The target is an mRNA interferase from Streptosporangiaceae.

Target sequence: MLELRRGDIVYVFLHGRVGFERNDDHYVNGRPALVIQNDGGNSRRSQTIVATLTGARAYKNKPTQVLVGKEELGAGGKDSVIDCGDILTIDRRRINECMGVWASLSPSTMRAVDAALQKSLALPRTS

Starting nanobody binder, numbered sequentially along its chain: DVQLVESGGGLVQPGGSLRLSCAASESIFRNHAMAWYRQGPGEQRELVAVIAFSGIAEYADSVKGRFTISRDNAKNMVYLLMSNLRPEDTAVYYCNRITRDPWGQGTQVTVSS

Every structure and outcome here comes from computation, and none has been measured.

Problem 1. The starting design is the current lead, and it has no reliably modelled placement on the target, so its contacts are unknown. What does Ala52→Leu, in the binder's CDR2 loop, do?

Solution. The edit is predicted to be damaging and is dropped. The variant cannot be placed reliably either, so no contacts explain why the larger side chain fares worse.

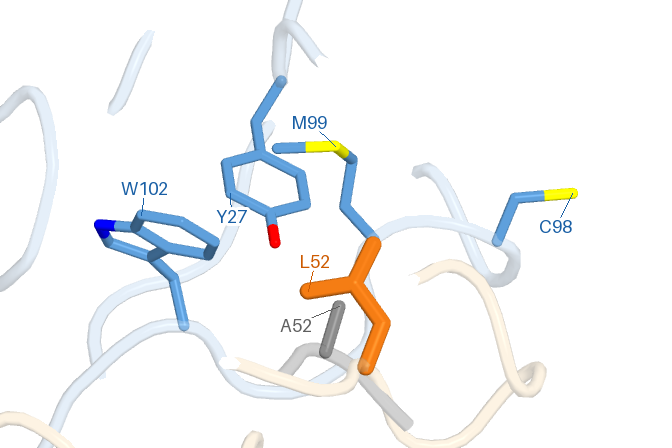
Ala52→Leu with target Tyr27, Cys98, Met99 and Trp102, showing the old side chain in gray, the new in orange and target residues in blue. The close-ups each come from a single predicted structure, whose polar contacts are dashed; the text follows the consensus of the predictions, so the two can differ.

Problem 2. Ala52→Phe puts an aromatic ring at the same binder position, still without known partners. How does it compare with alanine?

Solution. This is a poorer predicted binder, and alanine stays. Its placement remains uncertain, although setbacks with both leucine and phenylalanine suggest limited room.

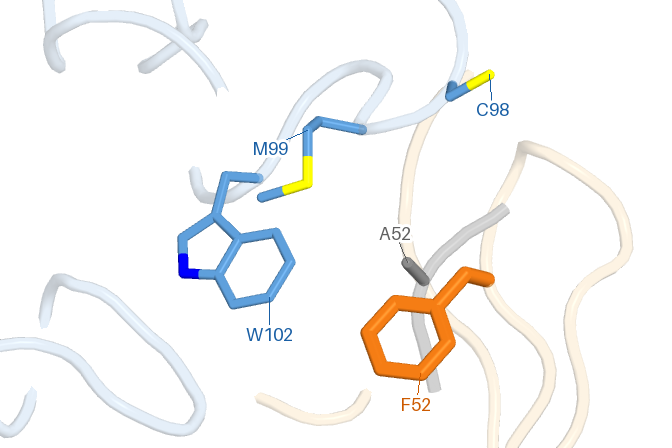
Ala52→Phe with target Cys98, Met99 and Trp102.

Problem 3. His32→Val + Ile98→Tyr removes a polar ring from the binder's CDR1 and adds one to CDR3. Neither original residue has established contacts. What follows?

Solution. Together the edits are predicted to be damaging, so neither is kept. Without a dependable complex, the loss cannot be traced to either one.

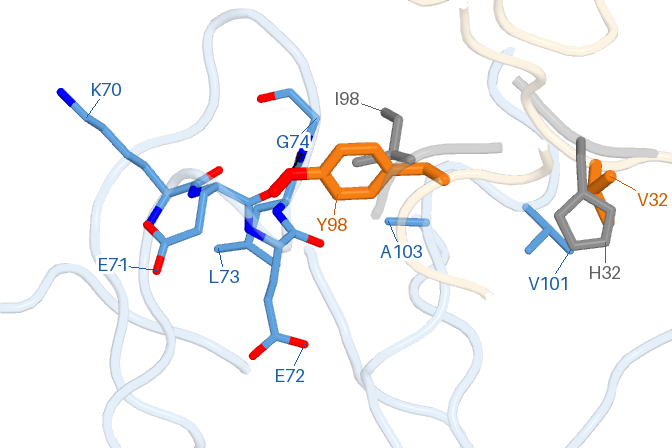
His32→Val + Ile98→Tyr with target Lys70 through Gly74, Val101 and Ala103.

Problem 4. Glu58→Thr replaces an acidic CDR2 residue, whose partners are unknown, with a shorter, neutral one. Does it matter?

Solution. The edit is predicted to be tolerated, with essentially no change, and the current lead keeps its glutamate. Binder Thr58 hydrogen-bonds to the backbone of target Ala75, but this brings no clear net benefit.

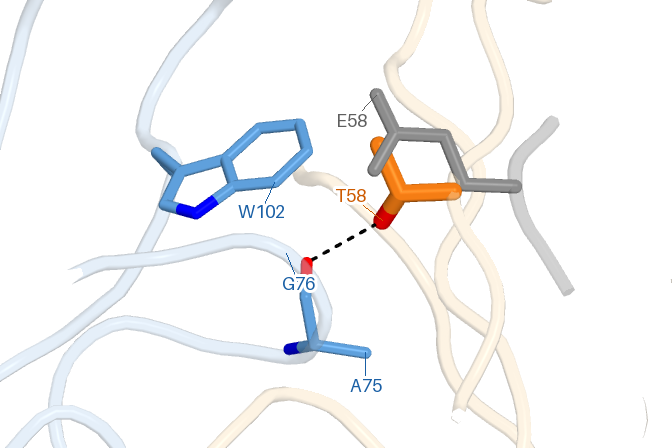
Glu58→Thr with target Ala75, Gly76 and Trp102.

Problem 5. Val50→Thr + Arg100→Asn adds a hydroxyl in CDR2 and removes a positive charge in CDR3. No contacts can be assigned to the old residues. How does the pair fare?

Solution. The variant is a better predicted binder and becomes the current lead. Binder Thr50 rests against target Gly74 and Trp102 and hydrogen-bonds to the backbone of target Ala75, while binder Asn100 only grazes target Ser106 and Pro107. Threonine plausibly helps by adding a polar contact within a valine-like shape, but this round cannot separate the edits.

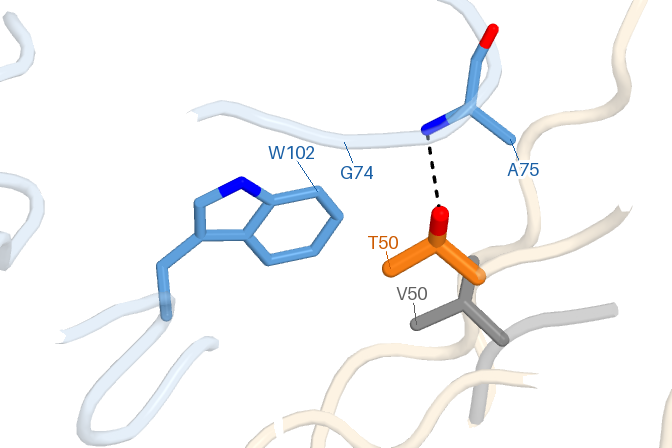
Val50→Thr with target Gly74, Ala75 and Trp102.

Problem 6. Binder Ala33, in CDR1, shares a main-chain hydrogen bond with target Val101 and lies against target Trp102. What is the effect of Ala33→Leu?

Solution. It is predicted to be severely damaging and is discarded. The binder no longer has a well-defined position. Paired backbones hold the chains close, probably leaving space for a methyl group but too little for leucine.

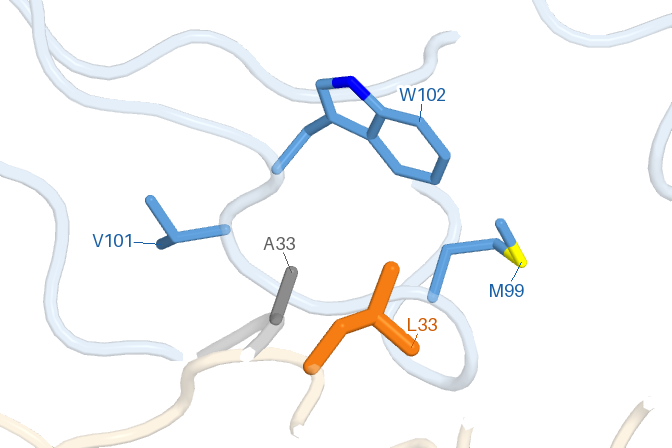
Ala33→Leu with target Met99, Val101 and Trp102.

Problem 7. Binder Asn31 touches target Leu2, and binder Ala33 touches target Trp102. Both pair their backbones with target Val101. What comes of Asn31→Met + Ala33→Leu in CDR1?

Solution. A much poorer predicted binder results, leaving the current lead in place. The complex is again uncertain. Leucine alone causes a large loss, so methionine evidently fails to rescue it, though its own effect is unknown.

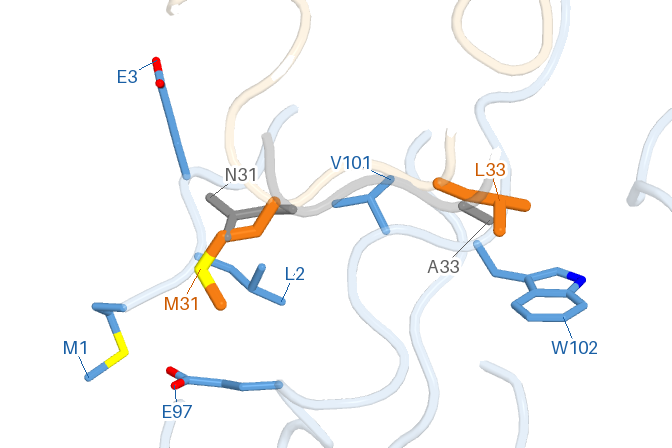
Asn31→Met + Ala33→Leu with target Met1, Leu2, Glu3, Glu97, Val101 and Trp102.

Problem 8. Ala33→Ile gives the same CDR1 site, beside target Val101 and Trp102, a side chain that branches nearer the backbone than leucine does. How does it compare with alanine?

Solution. Isoleucine is predicted to be damaging, though less so than leucine, and is not kept. No trustworthy placement emerges. Both results fit a site too tight for a large aliphatic group.

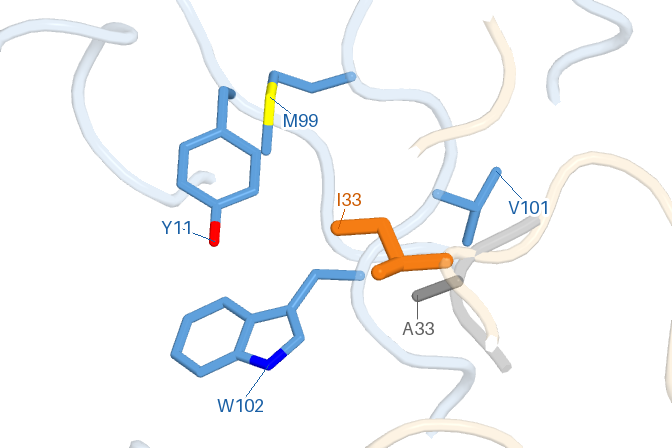
Ala33→Ile with target Tyr11, Met99, Val101 and Trp102.

Problem 9. Binder Tyr59, in CDR2, makes only glancing contact with target Ala75 and Gly76. What happens with Tyr59→Arg, which trades its ring for a flexible, positively charged chain?

Solution. The variant is a poorer predicted binder, so tyrosine remains. The binding arrangement becomes uncertain, which such light contacts do not explain. Tyrosine may support the nanobody's own local structure.

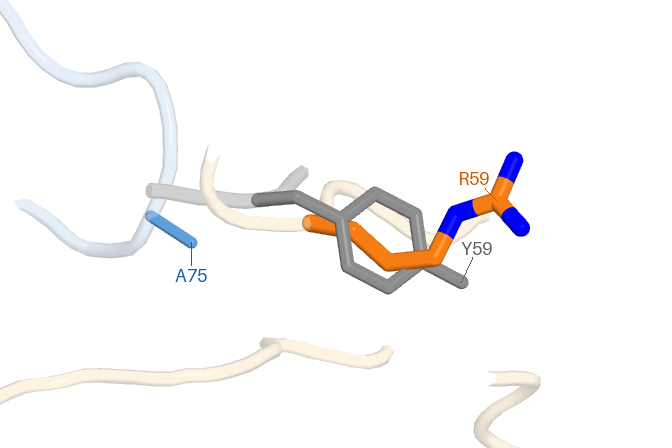
Tyr59→Arg with target Ala75.

Problem 10. In the current lead, binder Ala52 nestles against target Met99 and Trp102. What does Ala52→Phe do in this CDR2, which now carries Thr50?

Solution. The edit is predicted to be strongly damaging and is rejected. The complex can no longer be modelled with confidence. These hydrophobic neighbors might suit a ring chemically, but the gap alanine fills is probably too small for one.

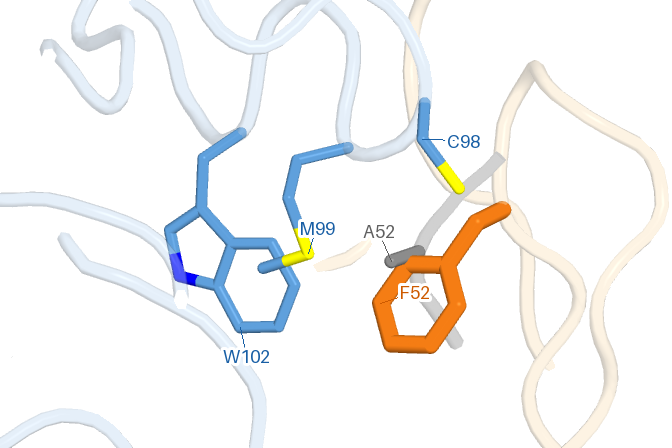
Ala52→Phe with target Cys98, Met99 and Trp102.

Problem 11. Binder Ser54, in CDR2, touches target Cys98 and hydrogen-bonds to its backbone through both main chain and hydroxyl. How does Ser54→Met fare?

Solution. It is predicted to be highly advantageous and joins the current lead. Binder Met54 gives up the hydroxyl bond but keeps the main-chain bond and close contact with target Cys98. Elsewhere, binder Phe53 gains a backbone pairing with target Met99, and binder Thr99 now bonds to the backbone of target Ser104 and touches target Ser106. Methionine may help the whole binder seat better, outweighing the lost bond.

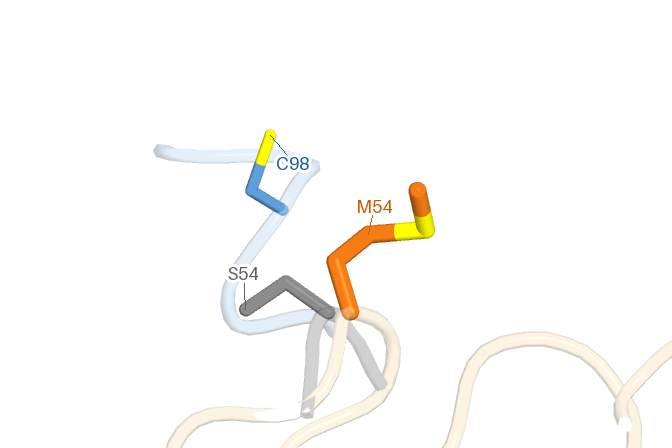
Ser54→Met with target Cys98.

Problem 12. Binder Thr50 contacts target Gly74 and Trp102 and hydrogen-bonds to the backbone of target Ala75. What does the larger, nonpolar side chain of Thr50→Ile do in CDR2?

Solution. It makes a far poorer predicted binder, and threonine is retained. Of those partners, isoleucine keeps only target Trp102. Binder Glu58 loses target Trp102, binder Ile98 shifts from target Glu72 to Leu73, and binder Thr99 loses its bond to target Ser104. Removing the hydroxyl while adding bulk seems to disturb the fit well beyond this site.

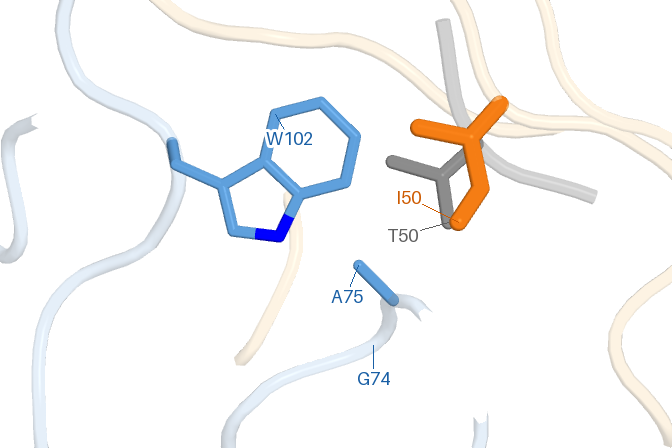
Thr50→Ile with target Gly74, Ala75 and Trp102.

Problem 13. Binder His32, in CDR1, leans on target Val101, while binder Ala52, in CDR2, meets target Met99 and Trp102. What is the result of His32→Tyr + Ala52→Ser?

Solution. The pair is predicted to be damaging and is set aside. Both positions keep their partners, and binder Ile98 even gains contact with target Trp102, so the contacts do not account for the loss. A serine hydroxyl among nonpolar groups could be costly, but tyrosine could also be responsible.

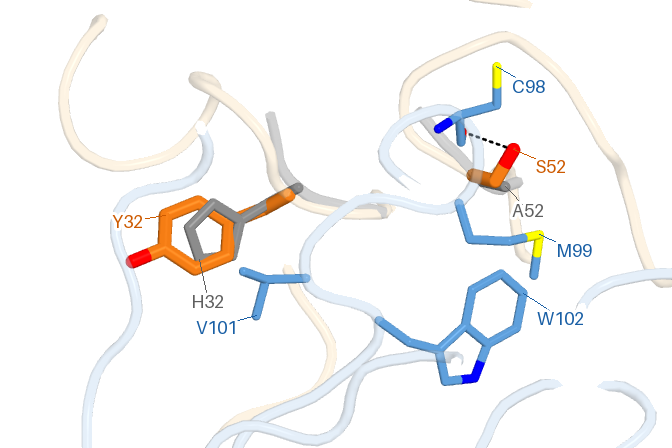
His32→Tyr + Ala52→Ser with target Cys98, Met99, Val101 and Trp102.

Problem 14. Binder Ala33 pairs with the backbone of target Val101 and touches target Trp102, while binder Tyr59 brushes target Ala75 and Gly76. How does Ala33→Pro + Tyr59→Trp, spanning CDR1 and CDR2, compare?

Solution. This is a much poorer predicted binder, and neither edit is carried forward. Its position on the target is unresolved. Proline has no amide hydrogen to donate and could break the backbone pairing, although the bulkier tryptophan may contribute too.

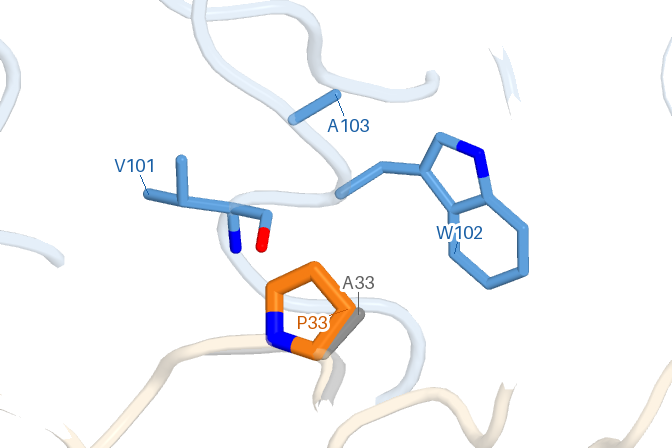
Ala33→Pro, with the variant laid onto the earlier design's pose, beside target Val101, Trp102 and Ala103.

Problem 15. Thr50→Val swaps a hydroxyl for a methyl at nearly constant size. This CDR2 threonine touches target Gly74 and Trp102 and bonds to the backbone of target Ala75. What changes?

Solution. The swap is predicted to be severely damaging, so threonine stays. Valine touches target Ala75 and Trp102 but cannot make the hydrogen bond. Binder Glu58 also loses its bond and packing with target Gly76, and binder Ile98 parts from target Glu72. This round isolates position 50 and points to the hydroxyl as the feature that matters.

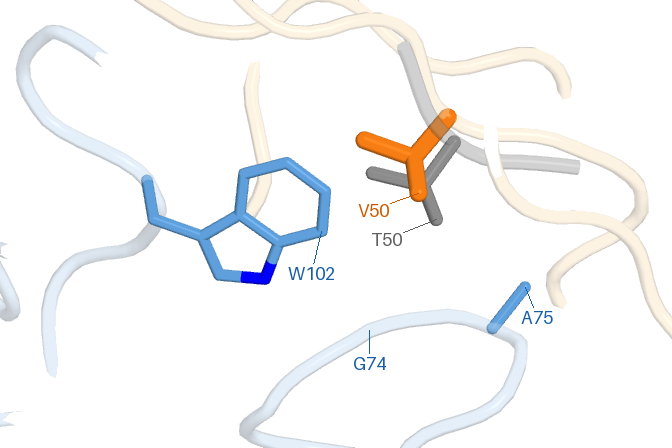
Thr50→Val with target Gly74, Ala75 and Trp102.

Problem 16. Binder Phe53, in CDR2, shares a main-chain hydrogen bond with target Met99. What follows when Phe53→Val replaces its ring with a small branched group?

Solution. The edit is predicted to be advantageous, and the variant becomes the current lead. Binder Val53 pairs with the backbones of target Cys98 and Met99 and fits against target Met99 and Gly100, although binder Thr50 loses touch with target Gly74. Valine favors extended backbones, and its compactness probably lets the chains lie closer.

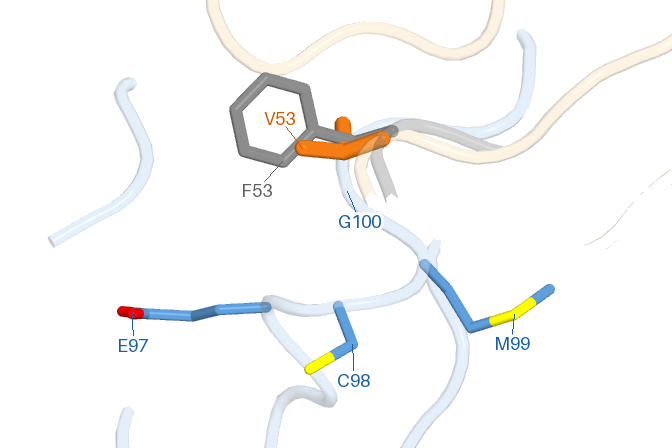
Phe53→Val with target Glu97, Cys98, Met99 and Gly100.

Problem 17. In CDR2, binder Thr50 hydrogen-bonds to the backbone of target Ala75, and binder Glu58 lies against target Gly76 and bonds to its backbone. Both touch target Trp102. What does Thr50→Leu + Glu58→Phe do?

Solution. The result is a far poorer predicted binder, and the current lead stands. Leucine contacts target Gly74, Ala75 and Trp102, and phenylalanine contacts target Trp102, but their hydrogen bonds are gone. Binder Ile98 gains target Gly74, while binder Leu47 loses target Glu71, binder Ala52 loses target Trp102, and binder Val53 loses its pairing with target Met99. Nonpolar bulk appears a poor substitute for bonds to this loop, though each edit's share is unknown.

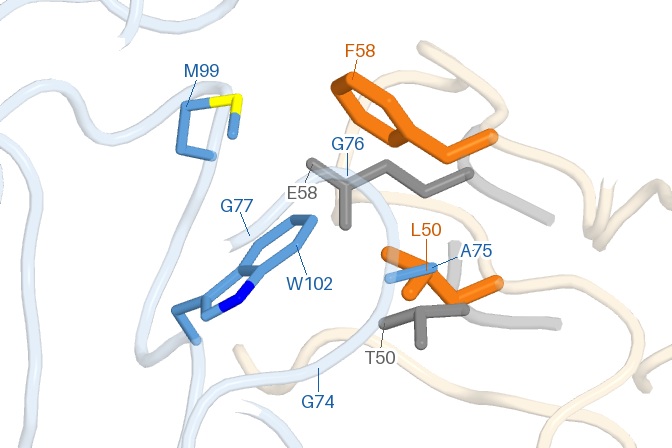
Thr50→Leu + Glu58→Phe with target Gly74 through Gly77, Met99 and Trp102.

The best design overall carries Val50→Thr + Phe53→Val + Ser54→Met + Arg100→Asn. It is a far better predicted binder than the start, with a confidently modelled interface.

Final sequence: DVQLVESGGGLVQPGGSLRLSCAASESIFRNHAMAWYRQGPGEQRELVATIAVMGIAEYADSVKGRFTISRDNAKNMVYLLMSNLRPEDTAVYYCNRITNDPWGQGTQVTVSS

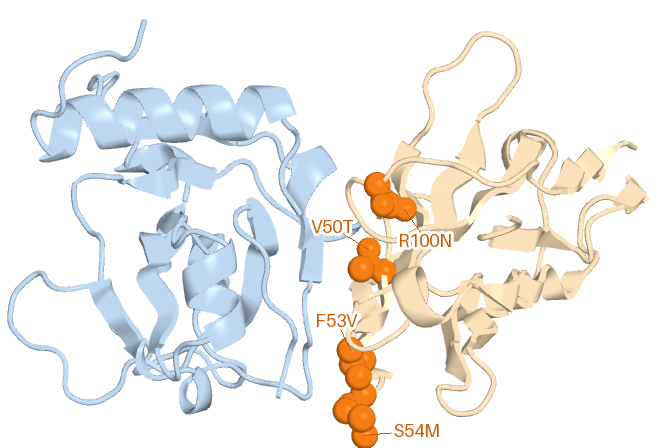
The whole final complex, with the target pale blue, the binder pale orange and side chains that differ from the start as orange spheres.

The predictions favor a binder that pairs with this target's exposed backbone. Binder Asn31 and Ala33 pair with target Val101, binder Val53 and Met54 with the target's Cys98–Met99 stretch, and binder Ile98 with target Ser104, whose backbone also bonds to binder Thr99. Compact valine is preferred to phenylalanine at binder position 53, and methionine to serine at 54. Binder His32, Leu47 and Ile56 add surrounding packing.

Around target Trp102, the predictions favor small alanines at binder positions 33 and 52, and threonine at 50, whose hydroxyl reaches the target's glycine-rich loop at Ala75. Binder Glu58 bonds to the same loop, although threonine there is tolerated in the starting design. The changes to avoid in the binder, on these predictions, are added bulk at 33 or 52, a purely nonpolar side chain at 50, arginine at 59 and, less certainly, proline at 33.